A tryptophan sits among leucines, an isoleucine and a valine on a helix of adenosylcobinamide-phosphate guanylyltransferase from Bacteroidota. This helix and a nearby strand form the core of the target site, which a 76-residue minibinder meets with two strands and its second helix. None of the binders here has been made or assayed, so every structure and binding effect is computed.

Target sequence: MARAISTKSLLEKKYKNFEFDGIWLLVLGVIAKGGFWLIYGNEKNGKTFFTLKLAEYLTKFESVLYVSAEEGTGKEFQANAERAKLDPKIKKLKFIEYIDLENLKAKLNKRQSPKIVIVDNITVYVNELKNGQLYTLKDEFPNTTFIFLAHEDNKEPYTSTAKLCKKLAKIIIRVVGLTAFVSGRCPGGTIVVDEKTAMLYHGSQIINN

Starting binder sequence: SARIRYAQANLDALQAALRSVRAKRNRTLEVKSDGLTFLQTYNREGDGLSEEQRAGAAAEISKVIEETRAELRALR

Here is the predicted structure of the unmutated complex.
């Protein structure tokens, strides 16, 4: 049950922040844990690659659950993880296949639940998140950071649910190819996968020429 | 080594960006790490930072400068 708070309480409230470093500090700044982030884009592979790099980094701060609901964790997803050169020794990054929202919430209610949940893709959950349920999820798990992936149509997140998520998100990341344009409640900026890493991602093709 | 060259180039770019942010001059910062390149332009005409945003950027750049100096000390 939400309670009103005084102006004094509002101004004195303390937050648990991510303590980012390096390029992640420059782009993301100081952000309180919890709330929504959105990553959207036209091309699945670039979006997945960037998200895996981000997920690996975020394990420095919290346990991360990657819900590969759209693609699953089969051979094609394994190939993406290999291209991203994920460190197999990281214990705080876990992957699951499709799980419905009710059962996902049950996992998150457990005592040692992950506090960062990456949902790939929000499209799988549109029927479960409509009619105010996206707000309900945010309110029910205020200390969990949800990072939703979405498809893109006409430079915007595809589906009304993804558009609502964009409006609620602290961090908005649009991925075009292997370039991430970061905005929201942060300093923002552009993150580009360098040419050598891009060649590993696309094999022997020269992407920029 | 390549790690020392990258870290030194990053340090030089960060220091230049800090000076430009403080002097309210237009500067594009480029920092490379772990196969990723961060790009940001500060103090663009018409899209310049507020005083609060500028102070925040300067503080964050300064923190990364110290991290990079520490990295260089560990590598050398």
């Amino acid at each position: 049950m939400a309670r009103a708070i005084s102006t004094k309480s509002l101004l004195e409230k303390k937050y648990k922040n991510f303590e980012f470093d390096g390029i992640w500090l420059l782009v993301l700044g100081v952000i309180a844990k919890g709330g929504f982030w959105l990553i959207y884009g036209n091309e699945k592979n670039g979006k997945t690659f960037f998200t895996l790099k981000l997920a690996e980094y975020l394990t420095k701060f919290e346990s991360v659950l990657y819900v590969s609901a759209e693609e699953g964790t089969g051979k094609e997803f394994q190939a993406n993880a290999e291209r991203a050169k994920l460190d197999p020794k990281i214990k705080k990054l876990k992957f699951i296949e499709y799980i419905d929202l009710e059962n996902l919430k049950a996992k998150l209610n457990k005592r040692q639940s992950p506090k960062i949940v990456i949902v790939d893709n929000i499209t799988v959950y549109v029927n479960e998140l409509k009619n105010g349920q996206l707000y309900t999820l945010k309110d029910e798990f205020p200390n969990t950071t949800f990072i939703f992936l979405a498809h893109e149509d006409n430079k915007e997140p595809y589906t009304s649910t993804a558009k609502l998520c964009k409006k609620l998100a602290k961090i908005i990341i649009r991925v075009v190819g292997l370039t991430a344009f970061v905005s929201g409640r942060c300093p923002g900026g552009t993150i580009v996968v360098d040419e050598k890493t891009a060649m590993l991602y696309h094999g022997s093709q020269i992407i920029n020429n | 080594s390549a790690r020392i060259r990258y870290a030194q180039a990053n340090l030089d770019a960060l220091q230049a960006a800090l000076r430009s942010v403080r002097a309210k001059r237009n500067r594009t910062l480029e920092v490379k790490s772990d196969g990723l390149t961060f790009l940001q332009t500060y103090n663009r005409e018409g899209d310049g930072l507020s005083e609060e945003q500028r102070a925040g950027a300067a503080a964050e750049i300064s923190k990364v400068i110290e991290e990079t100096r520490a990295e260089l000390r560990a590598l050398r």

Each variant is made from, and compared with, the best design so far, which at first is the starting binder.

Is predicted binding to the target increased, decreased or unchanged by Q40I?

Prediction: Unchanged. On the binder's second strand, Gln40 hydrogen bonds to the backbone of target Pro187 and Gly188. Isoleucine gives up those bonds and rests against target Leu26 and Val27, while several contacts elsewhere rearrange. The new hydrophobic packing may offset the lost polar bonds. Gln40 stays.

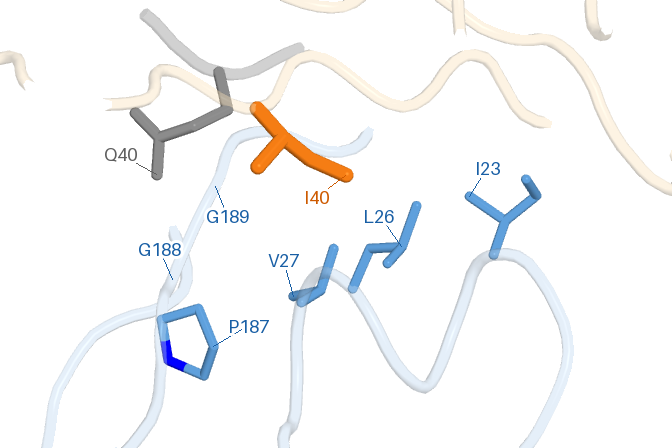
Q40I near target Leu26, Val27, Pro187 and Gly188, with the old side chain in gray, the new one in orange and target residues in blue. In every panel, a dashed line is a polar contact in that particular model; some don't hold up in repeat predictions, and the text doesn't count them.

Is L29M expected to strengthen the binder's hold on the target?

Prediction: No, binding gets much weaker. Leu29, on the binder's first strand, only grazes target Leu26. Methionine makes fuller contact, but the pose shifts: binder Leu36 leaves target Ile23, and binder Phe38 trades target Leu26 for Ile191. The longer side chain may gain its contact by disturbing the surrounding fit. Leu29 is kept.

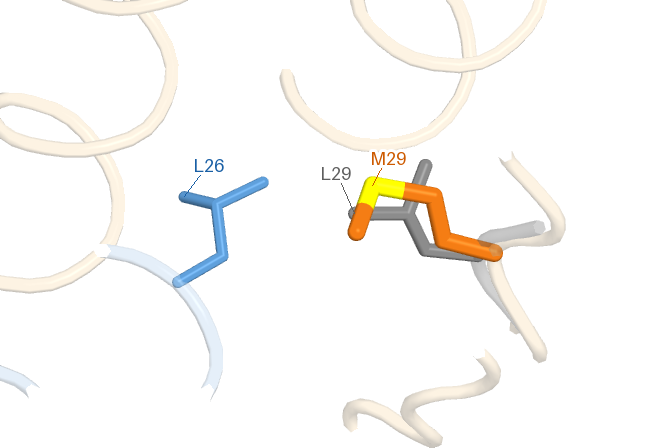
L29M beside target Leu26.

What is the verdict on L36R: tighter, looser or the same predicted binding?

Prediction: Much looser. Leu36, on the binder's second strand, nestles among target Ile23, Trp24, Ile191 and Val193, bridging the helix and strand of the site. The arginine variant cannot be placed reliably on the target. A likely reason is the cost of burying a long, charged side chain among nonpolar ones. The change is dropped.

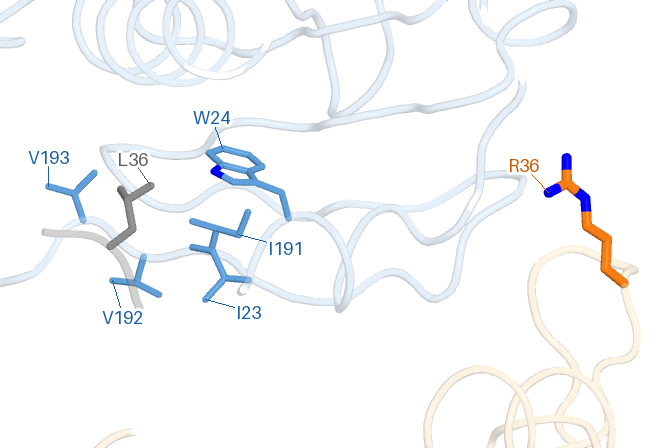
L36R laid onto the earlier design's pose, with target Ile23, Trp24, Ile191 and Val193.

Does L36I compromise modelled binding relative to the best design so far?

Prediction: Yes, severely. Isoleucine is as large as leucine and similarly hydrophobic, yet it yields no trustworthy model of the complex. It branches closer to the backbone, so the pocket around target Trp24 and Ile191 seems to select for shape as well as nonpolar character. The binder keeps Leu36.

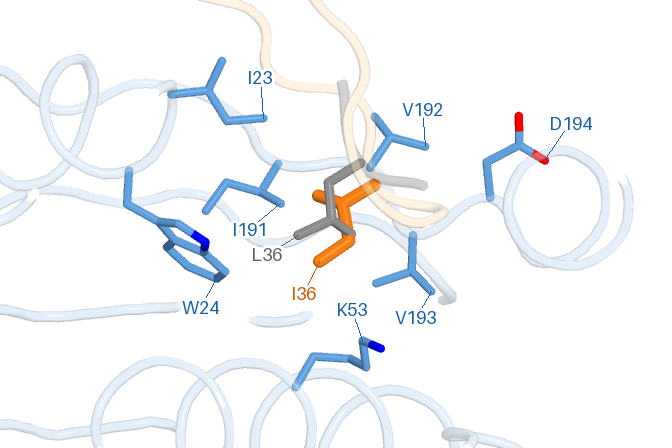
L36I among target Ile23, Trp24, Ile191 and Val193.

Is the G35R variant predicted to bind the target more tightly than the best design so far?

Prediction: No; binding is far weaker. Gly35 lies in the loop between the binder's strands, where its backbone hydrogen bonds to that of target Asp194. With arginine, the binder's placement becomes uncertain. Glycine can adopt backbone angles that strain other residues, and this turn may need them or may lack room for a large side chain. Gly35 remains.

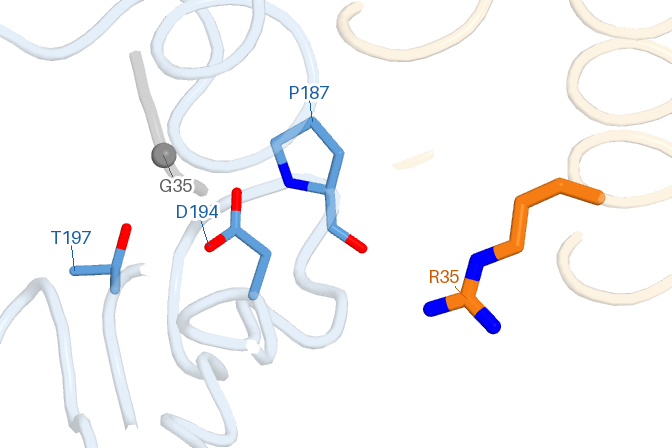
G35R superimposed on the earlier design's pose, with target Pro187, Asp194 and Thr197.

How should the computed effect of L39I on binding be classified: increased, decreased or unchanged?

Prediction: Greatly increased. On the binder's second strand, both leucine and isoleucine make the same backbone hydrogen bond with target Thr190, so the contacts do not explain the gain. Side chains branched at the beta carbon generally favor strands, and isoleucine may steady this one for pairing with the target. L39I is carried forward.

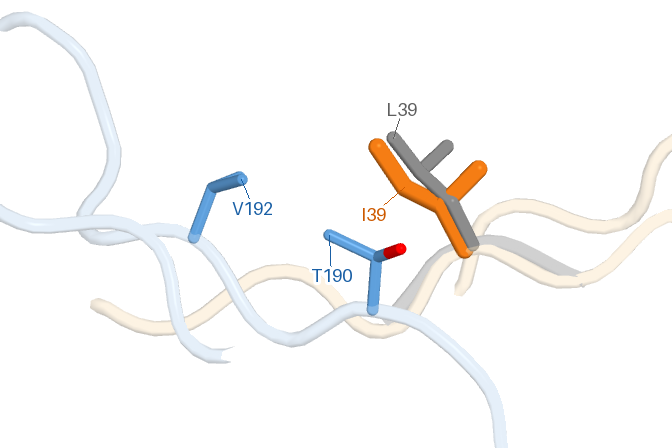
L39I alongside target Thr190 and Val192.

Does E60R strengthen the binder's modelled grip on the target?

Prediction: Yes, it strengthens binding. Glu60, on the binder's second helix, lies against target Leu25. Arginine keeps that contact and also reaches target Pro187. Its long side chain plausibly helps by spanning the target's helix and a neighboring loop; no new salt bridge appears. The best design so far now carries L39I+E60R.

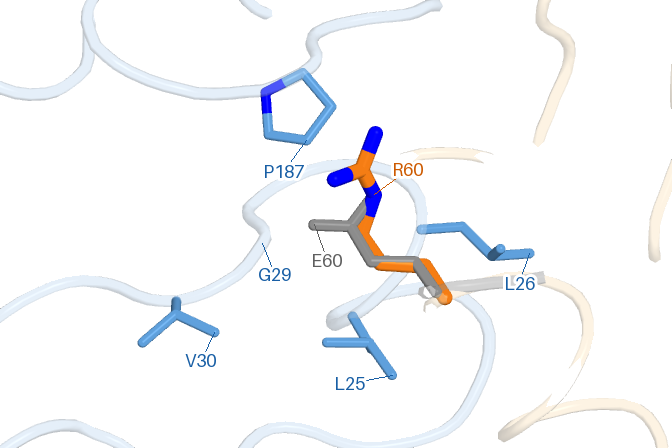
E60R with target Leu25, Leu26, Gly29 and Pro187.

Is binding expected to be tighter, looser or the same with F38R?

Prediction: Far looser. Phe38, on the binder's second strand, covers target Ile23, Leu26 and Val27. No dependable bound arrangement emerges with arginine. Replacing an aromatic ring with a charged group probably leaves this hydrophobic face of the target helix without a suitable partner. Phe38 is retained.

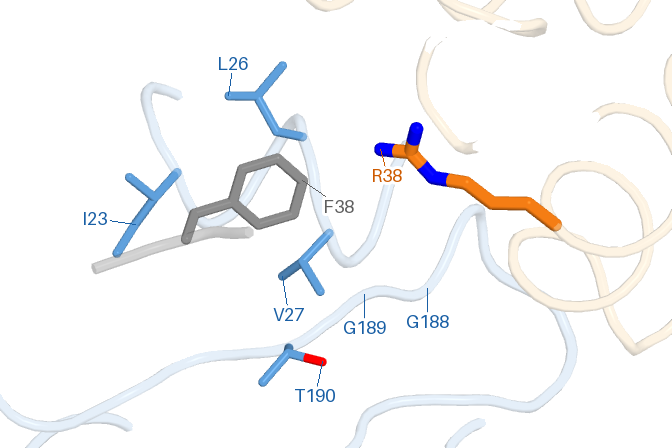
F38R overlaid on the earlier design's pose, with target Ile23, Leu26 and Val27.

Relative to the best design so far, does I39T compromise predicted binding?

Prediction: No, it roughly matches it. Threonine preserves the backbone hydrogen bond between the binder's second strand and target Thr190. It is smaller and more polar than isoleucine but shares the beta branch that leucine lacks, which supports the idea that strand preference matters here more than hydrophobicity. Ile39 stays in place.

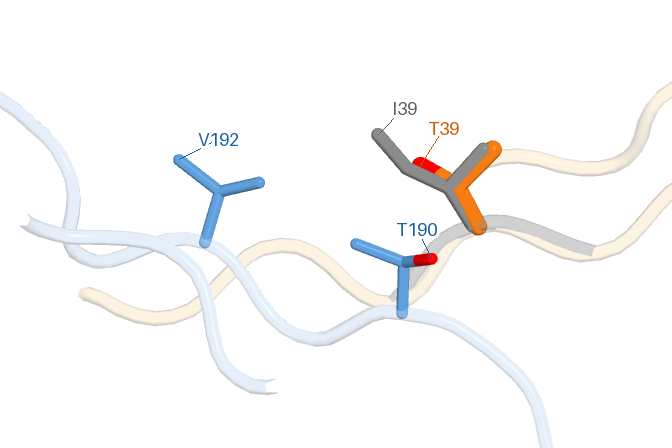
I39T next to target Thr190 and Val192.

Is the E67V variant expected to bind more tightly than the best design so far?

Prediction: No; binding is weaker. Glu67, on the binder's second helix, touches target Asp21 despite their like charges and hydrogen bonds to the backbone of target Gly22. Valine still touches Asp21 and removes the repulsion, but cannot make that bond. The binder also loses some packing against target Ile23 and Leu26 while gaining contacts with target Lys53. These losses seem to outweigh the gains, and Glu67 is kept.

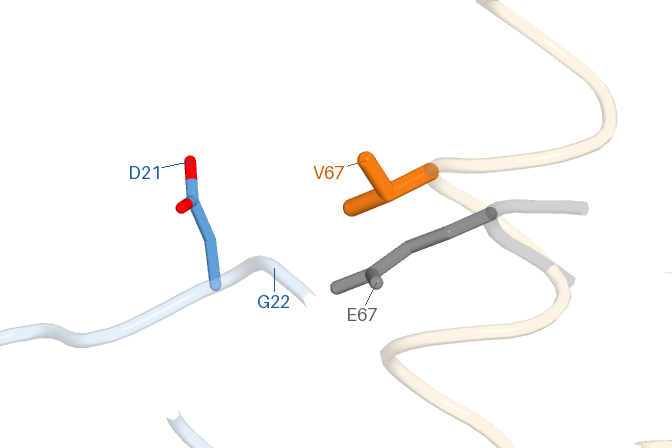
E67V beside target Asp21 and Gly22.

Does R60S leave computed binding increased, decreased or unchanged?

Prediction: Decreased. From the binder's second helix, serine still touches target Leu25 and adds a hydrogen bond to its backbone, but it falls short of target Pro187. Contacts gained elsewhere do not make up the difference. Both glutamate and serine miss Pro187, which suggests that arginine's advantage is its reach. The binder retains Arg60.

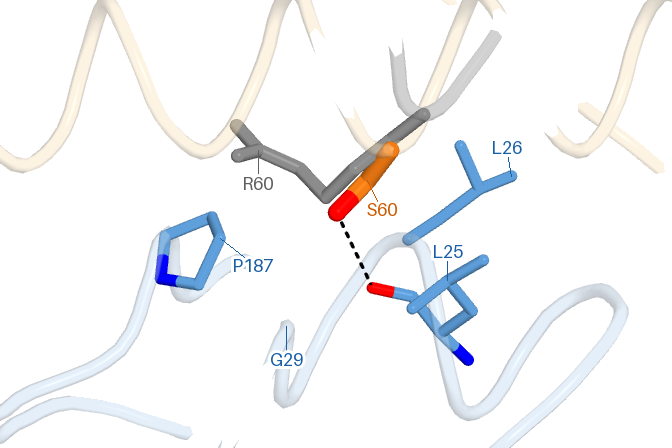
R60S with target Leu25, Leu26, Gly29 and Pro187.

Is D34R predicted to strengthen how the binder holds onto the target?

Prediction: No, binding stays roughly where it was. Asp34, in the loop between the binder's strands, forms a salt bridge with target Lys53 but sits near the negative charge of target Glu56. Arginine exchanges these for a backbone hydrogen bond with Lys53 and contact with target Tyr201. The gains and losses appear to cancel, and the change is not adopted.

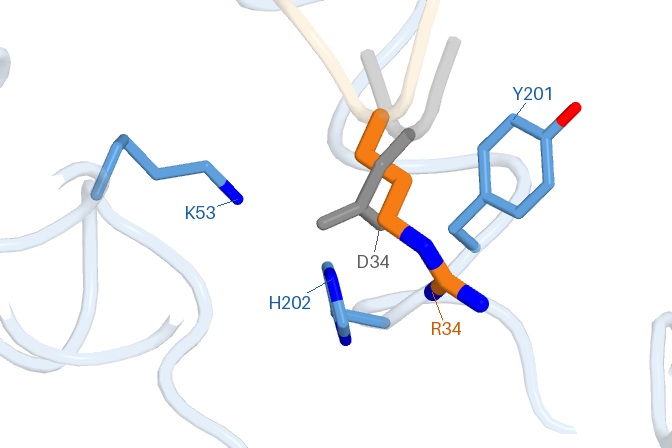
D34R near target Lys53, Tyr201 and His202.

What is the verdict on Q40T: tighter, looser or the same modelled binding?

Prediction: Much looser. In the best design so far, Gln40 extends from the binder's second strand to hydrogen bond with the backbone of target Gly188. The shorter threonine merely brushes target Gly188 and Gly189. Isoleucine also gives up the bond but finds hydrophobic packing in return, so threonine probably suffers because it supplies neither. Gln40 remains.

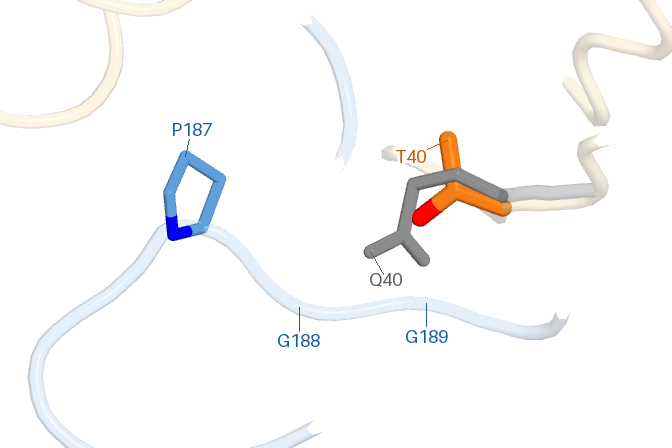
Q40T facing target Pro187, Gly188 and Gly189.

Is E67Q expected to compromise binding relative to the best design so far?

Prediction: No, the two are about level. Glutamine on the binder's second helix keeps both the contact with target Asp21 and the hydrogen bond to target Gly22, while shedding the negative charge. Set beside E67V, this suggests that the hydrogen bond matters more than relief from charge repulsion. Glu67 stays.

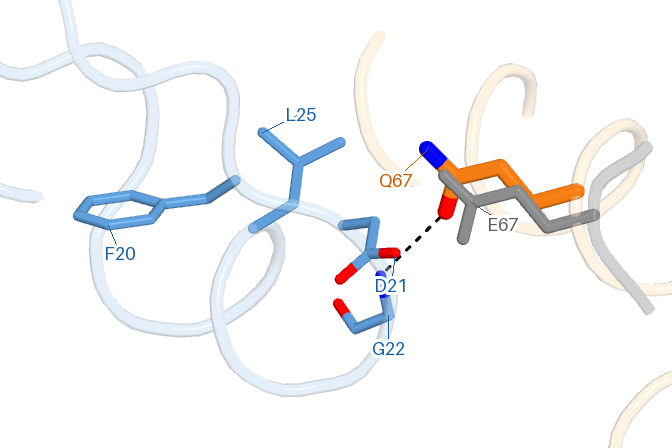
E67Q with target Phe20, Asp21, Gly22 and Leu25.

Does the V64N variant, as modelled, bind more tightly than the best design so far?

Prediction: No; binding is far weaker. Val64, on the binder's second helix, sits against target Gly22 and Leu26. Asparagine maintains both contacts and even adds a hydrogen bond to the Gly22 backbone. That bond may not repay the cost of stripping water from an amide next to a leucine. The change is set aside.

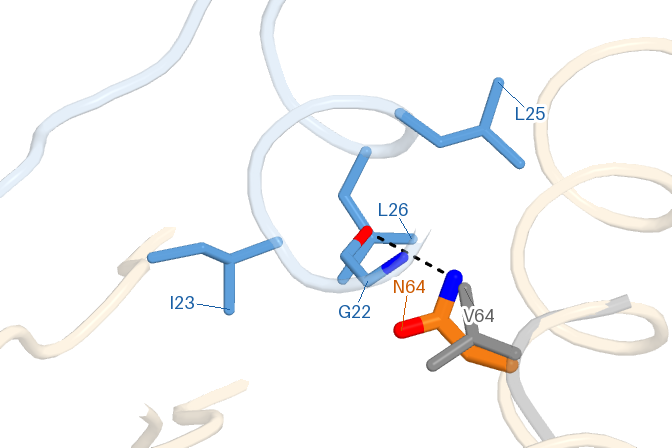
V64N near target Gly22, Ile23, Leu25 and Leu26.

Is the expected binding to the target increased, decreased or unchanged by F38Y?

Prediction: Unchanged. Like phenylalanine, tyrosine on the binder's second strand lies across target Ile23, Leu26 and Val27. The aromatic ring appears to do the work, with the added hydroxyl tolerated but bringing no clear benefit. The binder keeps Phe38.

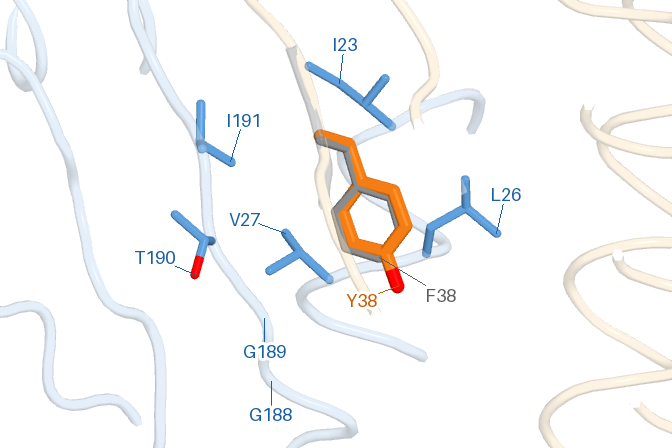
F38Y beside target Ile23, Leu26, Val27 and Ile191.

Does F38V strengthen the binder's predicted hold on the target?

Prediction: No, binding gets weaker. Valine retains contact with target Ile23 and Val27 but loses Leu26, which binder Gln40 now engages. The penalty is milder than with arginine, consistent with a side chain that has suitable chemistry but too little surface. Beta branching evidently does not help everywhere along this strand, and Phe38 stays.

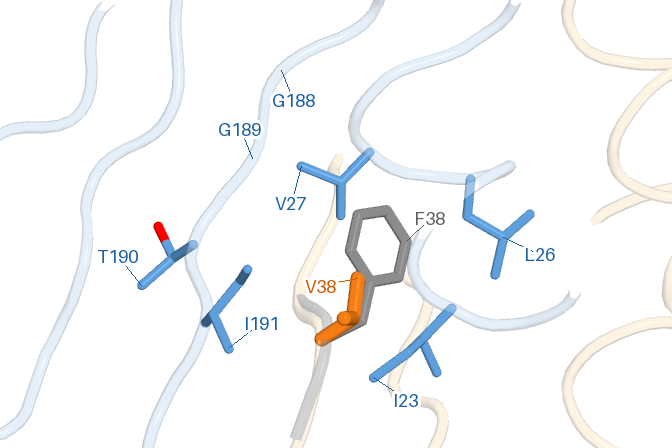
F38V with target Ile23, Leu26, Val27 and Ile191.

The best design overall carries L39I+E60R and is predicted to bind far better than the starting binder, with a confidently modelled interface.

Final binder sequence: SARIRYAQANLDALQAALRSVRAKRNRTLEVKSDGLTFIQTYNREGDGLSEEQRAGAAARISKVIEETRAELRALR

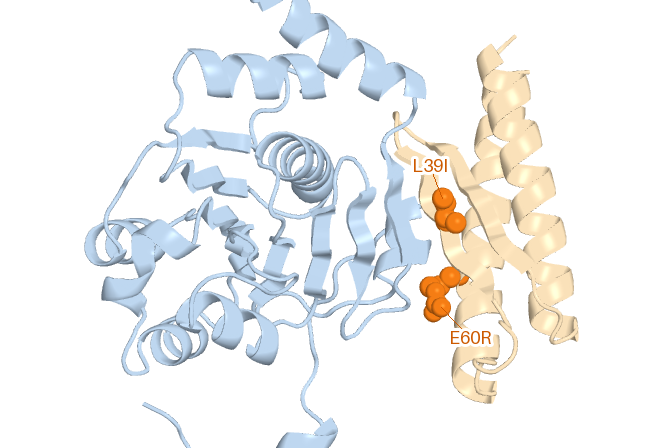
The whole final complex, with the target in pale blue, the binder in pale orange and the side chains changed by L39I+E60R as orange spheres.

For this target, the predictions favor a binder that pairs with the exposed strand and covers the hydrophobic helix beside it. Binder Gly35, Thr37 and Ile39 make the backbone hydrogen bonds to target Asp194, Val192 and Thr190, respectively. Glycine is favored over arginine at binder position 35, and a beta-branched residue, isoleucine or threonine, over leucine at 39.

For the hydrophobic cover, the predictions favor leucine at binder position 36, in the pocket by target Trp24, an aromatic ring at 38 across target Ile23, Leu26 and Val27, and nonpolar valine at binder position 64. Around the rim, they favor the reach of binder Arg60 toward target Pro187, and glutamate or glutamine at binder position 67 to bond with the target backbone. Binder position 40 accepts either glutamine's hydrogen bond or isoleucine's packing, while 34 tolerates aspartate or arginine.

The same predictions argue against arginine at binder positions 35, 36 and 38, asparagine at 64, and shorter side chains that surrender a contact without an adequate replacement at 38, 40, 60 and 67. Even conservative changes deserve caution where the fit is close, since L36I and L29M both sharply weaken predicted binding.